# Mutating a nanobody against a Rieske domain-containing protein

The target is a Rieske domain-containing protein from the Terrabacteria group.

Target sequence: MALQFACKVSDLDAGEATCVTLPDGDGKAIKVAVVRDSDGIFHAIGDTCSHGDVPLSEGDVEDGTIECWGHGAQFDLETGQPTLPATEPVPVYELTLDGDDVLVDVDASK

Starting nanobody, numbered sequentially along the chain: EVQLVESGGGVVQPGGSLRLSCAASGFSISTYDLYWYRQAAGIERELIASINVHGRTNYVDSVKGRFTISRDNSENTMYLQMNSLRAEDTGLYYCAAERYRRRGLGGYDEEYWGQGTLVTVSS

Modelled complex:
Amino acid sequence: MALQFACKVSDLDAGEATCVTLPDGDGKAIKVAVVRDSDGIFHAIGDTCSHGDVPLSEGDVEDGTIECWGHGAQFDLETGQPTLPATEPVPVYELTLDGDDVLVDVDASK
Amino acid sequence: EVQLVESGGGVVQPGGSLRLSCAASGFSISTYDLYWYRQAAGIERELIASINVHGRTNYVDSVKGRFTISRDNSENTMYLQMNSLRAEDTGLYYCAAERYRRRGLGGYDEEYWGQGTLVTVSS
């Protein structure tokens, strides 16, 4: 699957996140958390916290992580690796900026 | 009461066209991302097309070039123009609307679904 439009760069300020639903190559609906970190860098990760099925896009963006509001697990935005109580990483998707467009490939996880 | 109501389904021959409508009531679609899903018997529901608040669209490969999603915010309605229909397009078609609040201002996820309209493509 190729890169798909997720949102505009201008939709998010630093420290903000949103959720977008994109189809994968099989037509499965993938909820993607698009996160602009405190340095203004964009990341795309799976929106479902691996510990409690809580939307990560509703969490707090802190120093290259996003913190799940359910039980406070933090997920590294570059690697998807968690802190306790979560033990399973979330997918990190390929993300590209093209002008004001944020593009995501949900079939190309890191 | 919030509702999404699909219409325009029916029986059509292969190669034919249909236009589906998804009319919203009880809320304005203007701030929502909009979606068409379909589900054939015995198959998981498939997200086939989306159109966001900015009018940007995504399609799965199986419908790209044949289907066109559009929105008319003034009529509070979304459409799916389906051309060059094939037998594998047969299924129940659902519309959905989703709005997500940006984090940092309090997150909230809103999701609404229609009941579905049946499309049958048969020779």
């Amino acid at each position: 699957m190729a890169l798909q439009f997720a949102c505009k760069v201008s939709d998010l300020d630093a420290g903000e996140a949103t959720c977008v639903t994109l189809p994968d190559g099989d037509g499965k609906a993938i909820k993607v958390a698009v996160v602009r970190d405190s340095d203004g860098i964009f990341h795309a990760i799976g929106d479902t916290c691996s510990h409690g099925d809580v939307p990560l896009s509703e969490g707090d963006v802190e120093d290259g992580t996003i913190e799940c509001w359910g039980h406070g697990a933090q997920f590294d935005l570059e690697t998807g690796q968690p802190t306790l109580p979560a033990t399973e990483p979330v997918p990190v998707y390929e993300l590209t900026l093209d002008g004001d467009d944020v593009l995501v490939d949900v079939d190309a996880s890191k | 009461e919030v509702q999404l109501v699909e219409s325009g389904g029916g029986v059509v021959q292969p190669g034919g066209s249909l236009r589906l409508s998804c009319a919203a009531s009880g809320f304005s679609i203007s701030t929502y991302d909009l979606y068409w899903y379909r589900q054939a018997a015995g198959i998981e529901r498939e997200l086939i097309a989306s159109i966001n608040v900015h009018g940007r669209t995504n399609y799965v490969d199986s419908v790209k070039g044949r289907f066109t999603i559009s929105r008319d915010n003034s009529e509070n309605t979304m459409y799916l123009q389906m051309n060059s229909l094939r037998a594998e397009d047969t299924g129940l078609y659902y519309c959905a609307a989703e709005r997500y609040r940006r984090r940092g201002l309090g997150g909230y996820d809103e999701e609404y679904w229609g009941q579905g309209t049946l499309v049958t493509v048969s020779s």

All structures and effects described here are model predictions, untested by experiment.

## H54A+E98Y

What happens when the binder's CDR2 histidine shrinks and a CDR3 glutamate turns aromatic?

Prediction: The pair is computed to be strongly unfavorable, so the starting design remains the running best. Originally, H54 rests against target K8 and hydrogen-bonds to target D11, while E98 hydrogen-bonds to target T21. Losing these bonds may matter, but the candidate cannot be placed reliably on the target, leaving the cause uncertain.

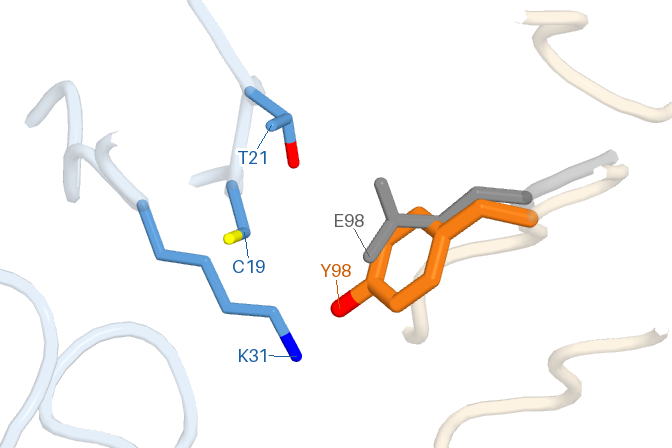
E98Y near target C19, T21 and K31, with the old side chain gray, the new one orange and target residues blue. Throughout, dashed lines are the polar contacts of just the one model drawn; the text goes by what most predictions agree on, which may be fewer bonds.

## Y100F+G106P

How does CDR3 respond to losing a hydroxyl and gaining a proline?

Prediction: This candidate is predicted to be beneficial and becomes the running best. Y100 lies against target C19, whereas F100 meets target D11 and T18. P106 only grazes target E58, and binder R101 gains a backbone hydrogen bond to target T18 and a salt bridge to E58. The less polar ring may seat better, or proline may stiffen the loop usefully.

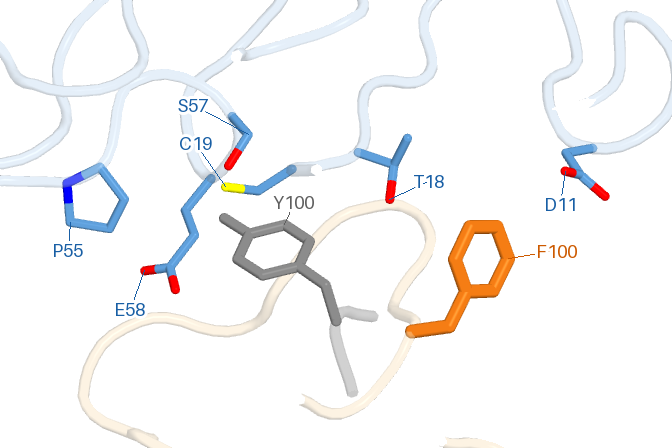
Y100F with target D11, T18, C19 and E58.

## R101V+E111D

What if one CDR3 arginine becomes valine and a glutamate is shortened?

Prediction: The combination is predicted to be neutral and is not kept. V101 gives up the salt bridge to target E58 but retains the backbone bond to target T18. D111 pairs with target K31 just as E111 does. The bridge to E58 therefore looks dispensable here.

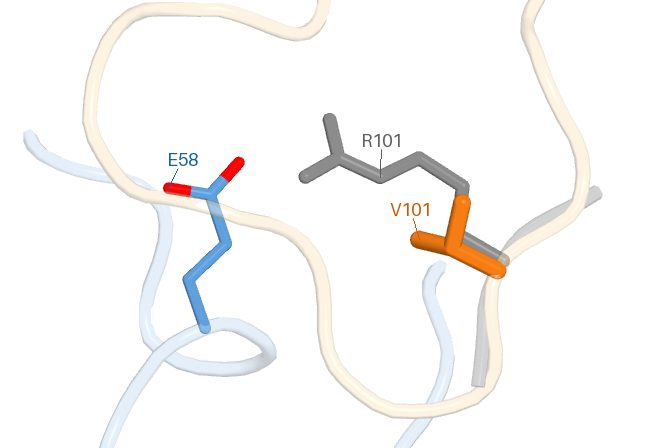
R101V beside target E58.

## D33N+L105S

What comes of removing a CDR1 charge and making a CDR3 leucine polar?

Prediction: Computed to be favorable, both mutations join the running best. D33 has no stable target partner, while N33 brushes target V20; S105 drops leucine's faint contact with target E58. Binder F100 now also reaches target C7 and V20, and binder R101 trades its E58 bridge for a hydrogen bond to the target's S57 backbone. A neutral residue may suit the neighborhood of hydrophobic V20, though either mutation could be responsible.

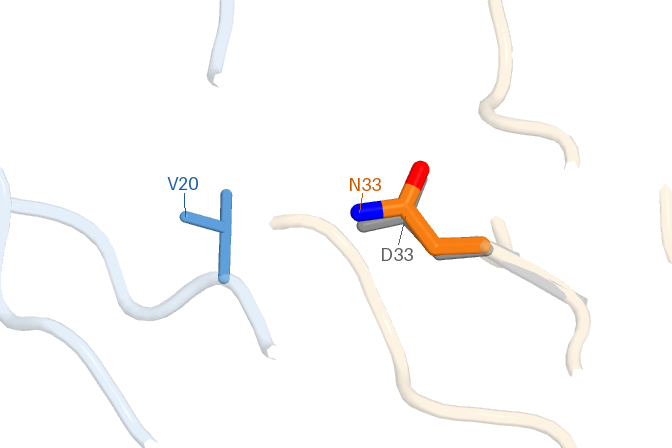
D33N beside target V20.

## H54L+R101Q

How do leucine in CDR2 and glutamine in CDR3 fare together?

Prediction: They are predicted to be highly deleterious. L54 still touches target K8 but loses histidine's contacts with target F5 and D11, including a hydrogen bond that a hydrocarbon side chain cannot make. Q101 keeps the backbone bond to target T18 and loses the bonds to target S57. Either polar loss could contribute.

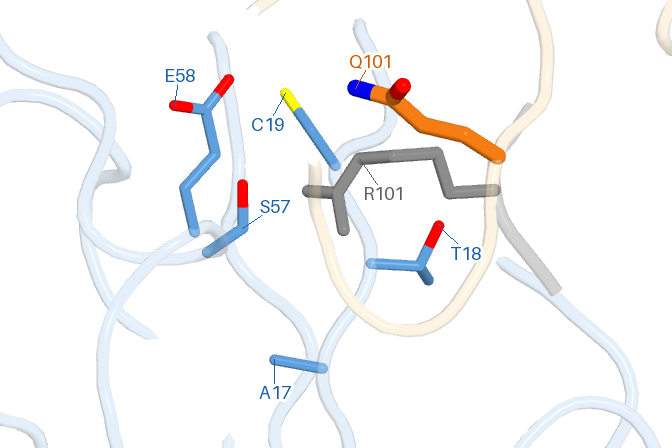
R101Q with target A17, T18, S57 and E58.

## R56G+G104V

What if CDR2 gains a glycine while CDR3 gives one up?

Prediction: The exchange is computed to be unfavorable. R56 lies on target F5 and forms a salt bridge with target D101, despite sitting near the positive target K8. Glycine, lacking a side chain, hardly reaches F5. Meanwhile, V104 contacts target G59 instead of bonding through its backbone to target E16, suggesting a rearranged loop.

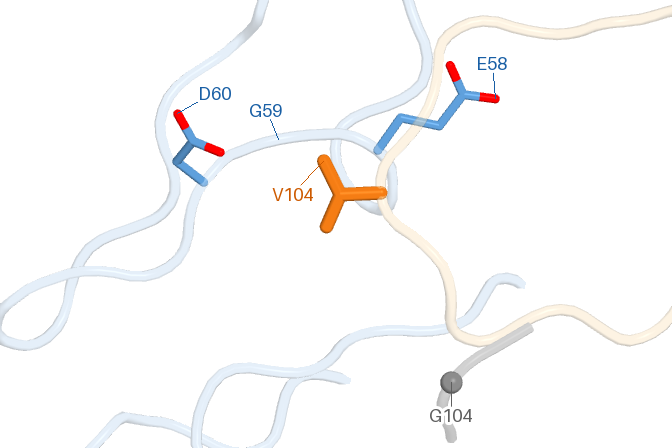
G104V near target E58, G59 and D60, with the old binder overlaid on the new pose.

## F100T

What does a small polar side chain do in place of this CDR3 ring?

Prediction: This single mutation is predicted to be strongly deleterious. F100 nestles among target C7, D11, T18 and V20, whereas T100 offers only a backbone hydrogen bond to T18. The binder shifts, and its R101 lets go of target S57. Threonine is probably too small and polar to fill this partly hydrophobic patch.

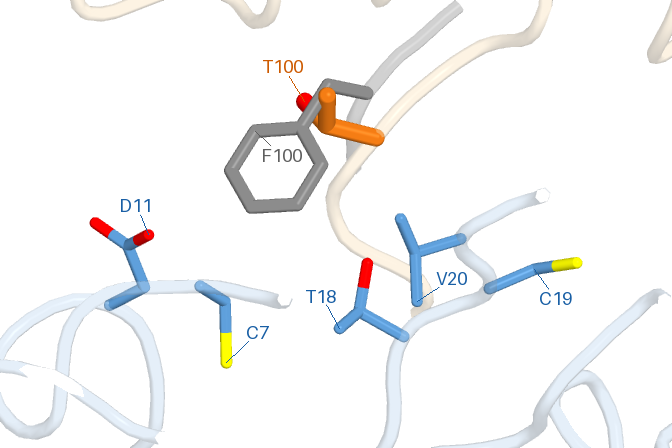
F100T among target C7, D11, T18, C19 and V20.

## R103F

How does an aromatic ring compare with arginine at binder position 103?

Prediction: Phenylalanine is computed to be unfavorable. R103 hydrogen-bonds to the backbones of target S10 and D11 and lies against target D13. F103 moves over to target E16 and bonds backbone to backbone with target A17. The original polar, acidic stretch plausibly suits a positive hydrogen-bond donor better.

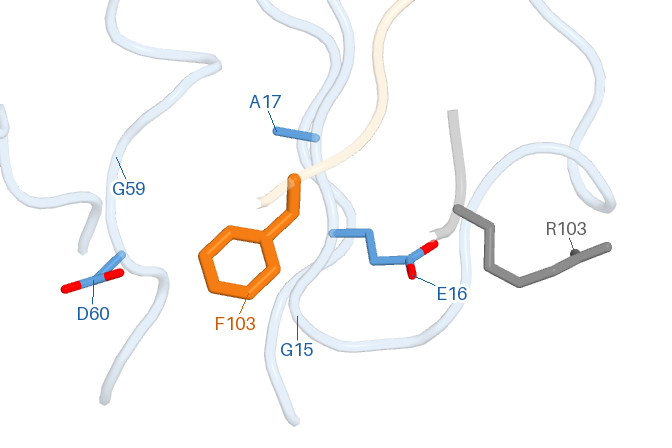
R103F near target G15, E16 and A17, with the old binder overlaid on the new pose.

## G104P

What happens when a flexible CDR3 glycine becomes proline?

Prediction: The mutation is predicted to be neutral, leaving the running best unchanged. The backbone bond to target E16 gives way to light contact with target G15 and E16. Binder F100 loses target V20, and binder R101 swaps target S57 for E58. New contacts from binder R102 and R103 to target E16 and A17 may compensate.

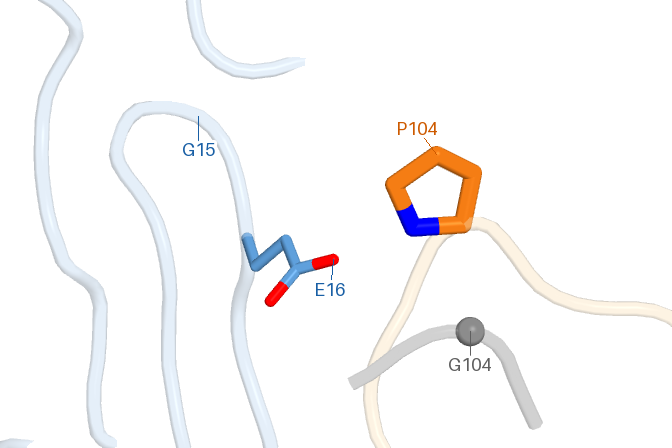
G104P near target G15 and E16, with the old binder overlaid on the new pose.

## R56W+E111D

What does a CDR2 tryptophan bring alongside a shorter CDR3 acid?

Prediction: This candidate is computed to be highly unfavorable. W56 touches target F5 and D101 but cannot form arginine's salt bridge, and binder F100 slips off target C7 and V20. D111 keeps the bridge to target K31. Since E111D also appears in a neutral pair, the bulky tryptophan is the likelier cause, although it is not tested alone.

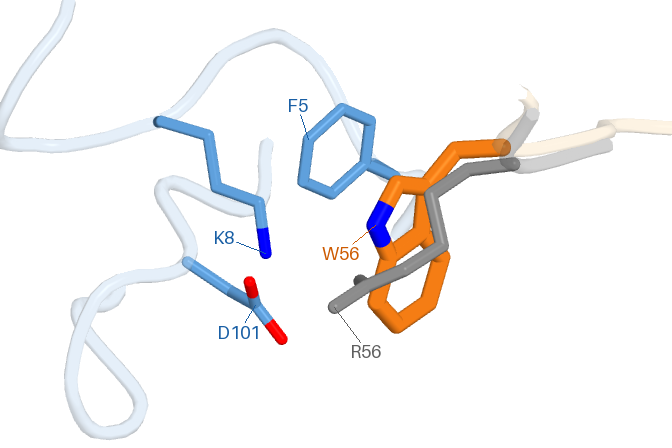
R56W with target F5, K8 and D101.

## D109P

What if proline replaces a binder aspartate lying near the target's acidic D47 and E58?

Prediction: The change is predicted to be deleterious. It removes the like-charge encounter, but also aspartate's packing and backbone hydrogen bond with target E58. P109 settles against target P55 instead. Proline has no backbone NH and restricts loop shape, which may cost more than the charge relief returns.

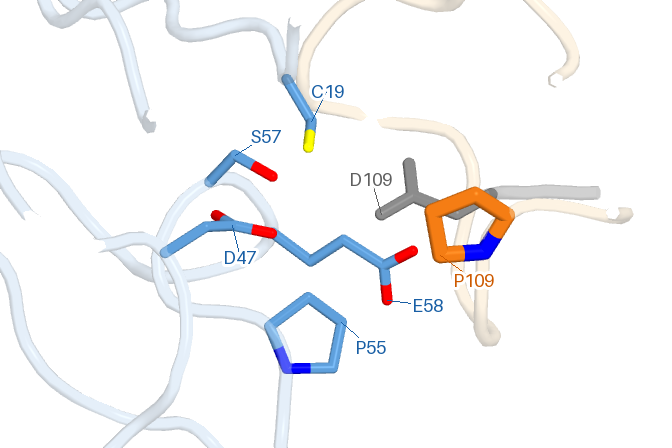
D109P with target D47, P55, S57 and E58.

## R102K+R103Y

How do lysine and tyrosine compare with these neighboring CDR3 arginines?

Prediction: Together they are computed to be unfavorable. R102 forms a salt bridge with target D11, while K102 merely skims that region despite its matching charge. Y103 leaves target S10, D11 and D13 for A17 and E58. As with R103F, a looser hold around D11 is a plausible explanation.

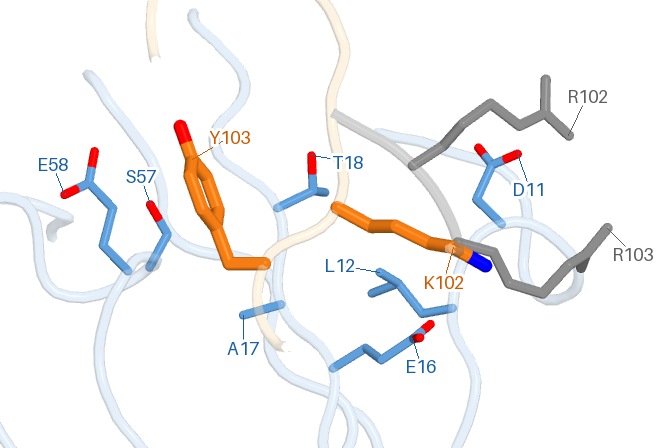
R102K+R103Y near target D11, E16, A17 and E58, with the old binder overlaid on the new pose.

## N33H+R101G

What follows from a histidine in CDR1 and another glycine in CDR3?

Prediction: The pair is predicted to be deleterious. H33 trades a glancing contact with target V20 for one with target C19. G101 retains the backbone bond to target T18 but loses target S57. Binder F100 also stops packing against target C7, T18 and V20, perhaps because a flexible neighbor or the larger histidine unsettles it.

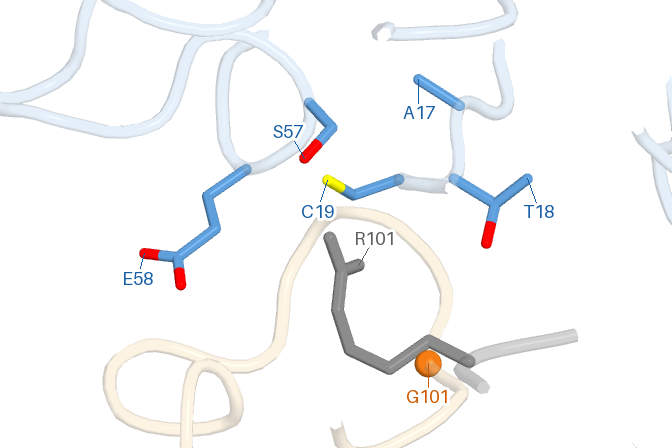
R101G with target T18, C19, S57 and E58.

## N33D+F100Y

What happens when these two binder positions return to their starting residues?

Prediction: The reversal is computed to be strongly unfavorable. D33 loses touch with target V20, and Y100 hydrogen-bonds to target D11 in place of phenylalanine's broad packing. With binder S105 and P106 still present, the result shows that N33, F100 or both matter. Added charge and polarity probably fit poorly near target C7 and V20.

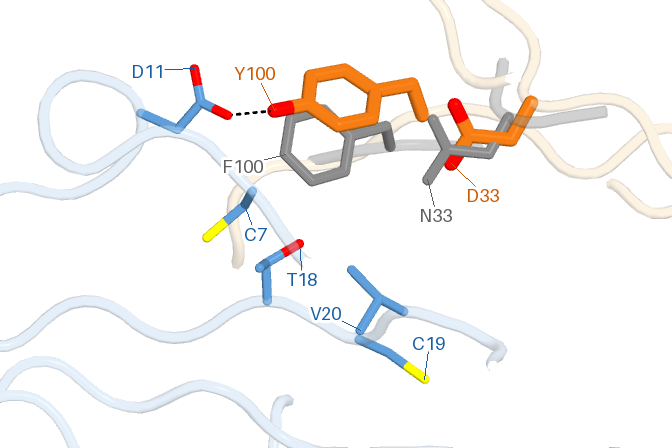
N33D+F100Y among target C7, D11, T18, C19 and V20.

## R101L+E111R

How does CDR3 take losing one charge and reversing another?

Prediction: This candidate is predicted to be deleterious. L101 preserves the backbone bond to target T18 but not the bonds to target S57. R111 turns a salt bridge with target K31 into a meeting of positive charges, and binder E98 loses its own bridge to K31. Repulsion there is a likely contributor.

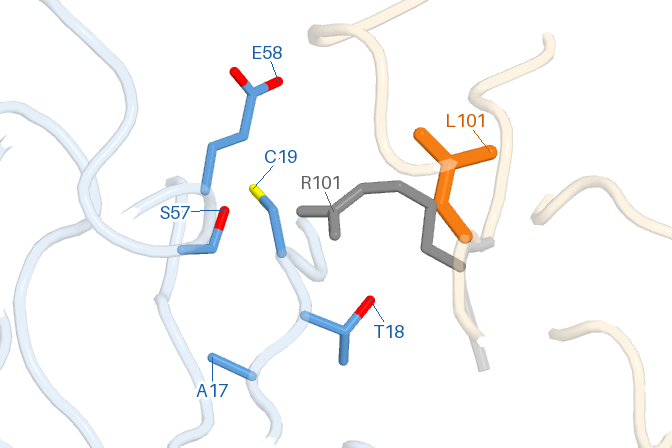
R101L with target A17, T18, S57 and E58.

## Y35W+R102Y

What do a larger CDR1 ring and a new CDR3 ring do?

Prediction: They are computed to be highly unfavorable. W35 still lies against target T21 but lacks tyrosine's hydrogen bond to its backbone. Y102 still touches target D11 but lacks arginine's salt bridge. Packing alone seems a poor substitute for these polar interactions, though the two effects cannot be separated.

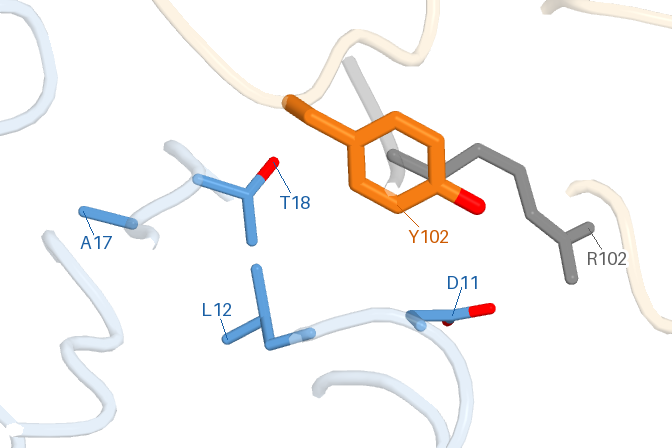
R102Y with target D11, L12, A17 and T18.

## R56Y+G104K

What if CDR2 takes a tyrosine and CDR3 a lysine?

Prediction: The combination is predicted to be deleterious. Y56 keeps contact with target F5 and hydrogen-bonds to target K8, giving up the bridge to target D101. K104 loses the backbone bond to target E16 and only brushes target E58 and D60. Binder F100 takes over from R101 in bonding to target T18, so a displaced CDR3 may outweigh any local gain.

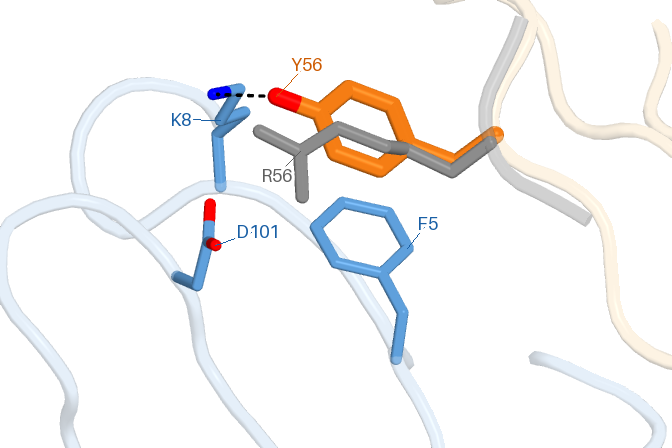
R56Y with target F5, K8 and D101.

## R56E

What does reversing the charge at binder position 56 do?

Prediction: Glutamate is computed to be favorable and enters the running best. Like arginine, E56 rests on target F5, but it forms a salt bridge with target K8 and faces a like charge at target D101, the opposite arrangement. Binder N52 loses its contact with F5. Because the mutation stands alone, it suggests that complementing K8 matters more than complementing D101.

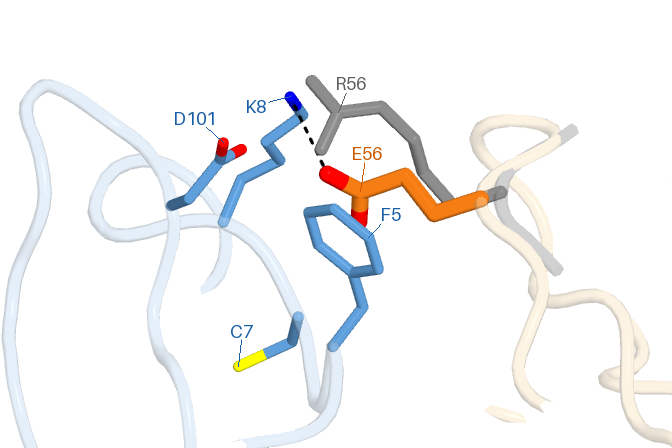
R56E with target F5, C7, K8 and D101.

## D33N+R56E+Y100F+L105S+G106P

The overall best design carries these five mutations, which together are predicted to be strongly beneficial relative to the start, with a confidently modelled interface.

Final sequence: EVQLVESGGGVVQPGGSLRLSCAASGFSISTYNLYWYRQAAGIERELIASINVHGETNYVDSVKGRFTISRDNSENTMYLQMNSLRAEDTGLYYCAAERFRRRGSPGYDEEYWGQGTLVTVSS

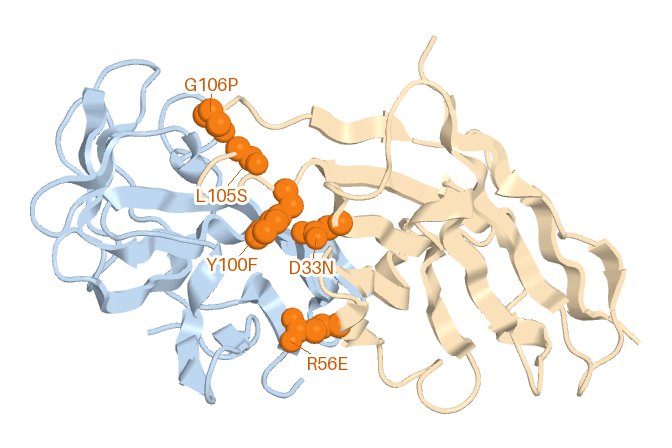
The whole complex, with the target pale blue, the binder pale orange and the side chains that differ from the start as orange spheres.

## What this target wants from a binder

The predictions favor a nonpolar aromatic ring at binder position 100, covering target C7, D11, T18 and V20, and glutamate at position 56, lying on target F5 and pairing with K8. Single mutations support both choices. Binder N33, S105 and P106 arrive only in pairs of mutations, so their individual value is uncertain.

Around these positions, the favored designs match the target's charges and hydrogen-bonding groups. Binder H54, R102 and R103 engage the acidic region around target D11 and D13, while binder E98 and E111 pair with target K31. Binder Y35 bonds to target T21, and the backbone at position 101 holds target T18 with a variety of side chains. Framework residues Y37, E46, L47, N58 and V60 also contact the target, though no candidate varies them.

The predictions disfavor threonine at binder position 100, phenylalanine at 103 and proline at 109. Paired mutations add more tentative warnings against glycine or aromatics at 56, a positive charge facing target K31, and side chains that abandon the polar bonds to target D11 and T21.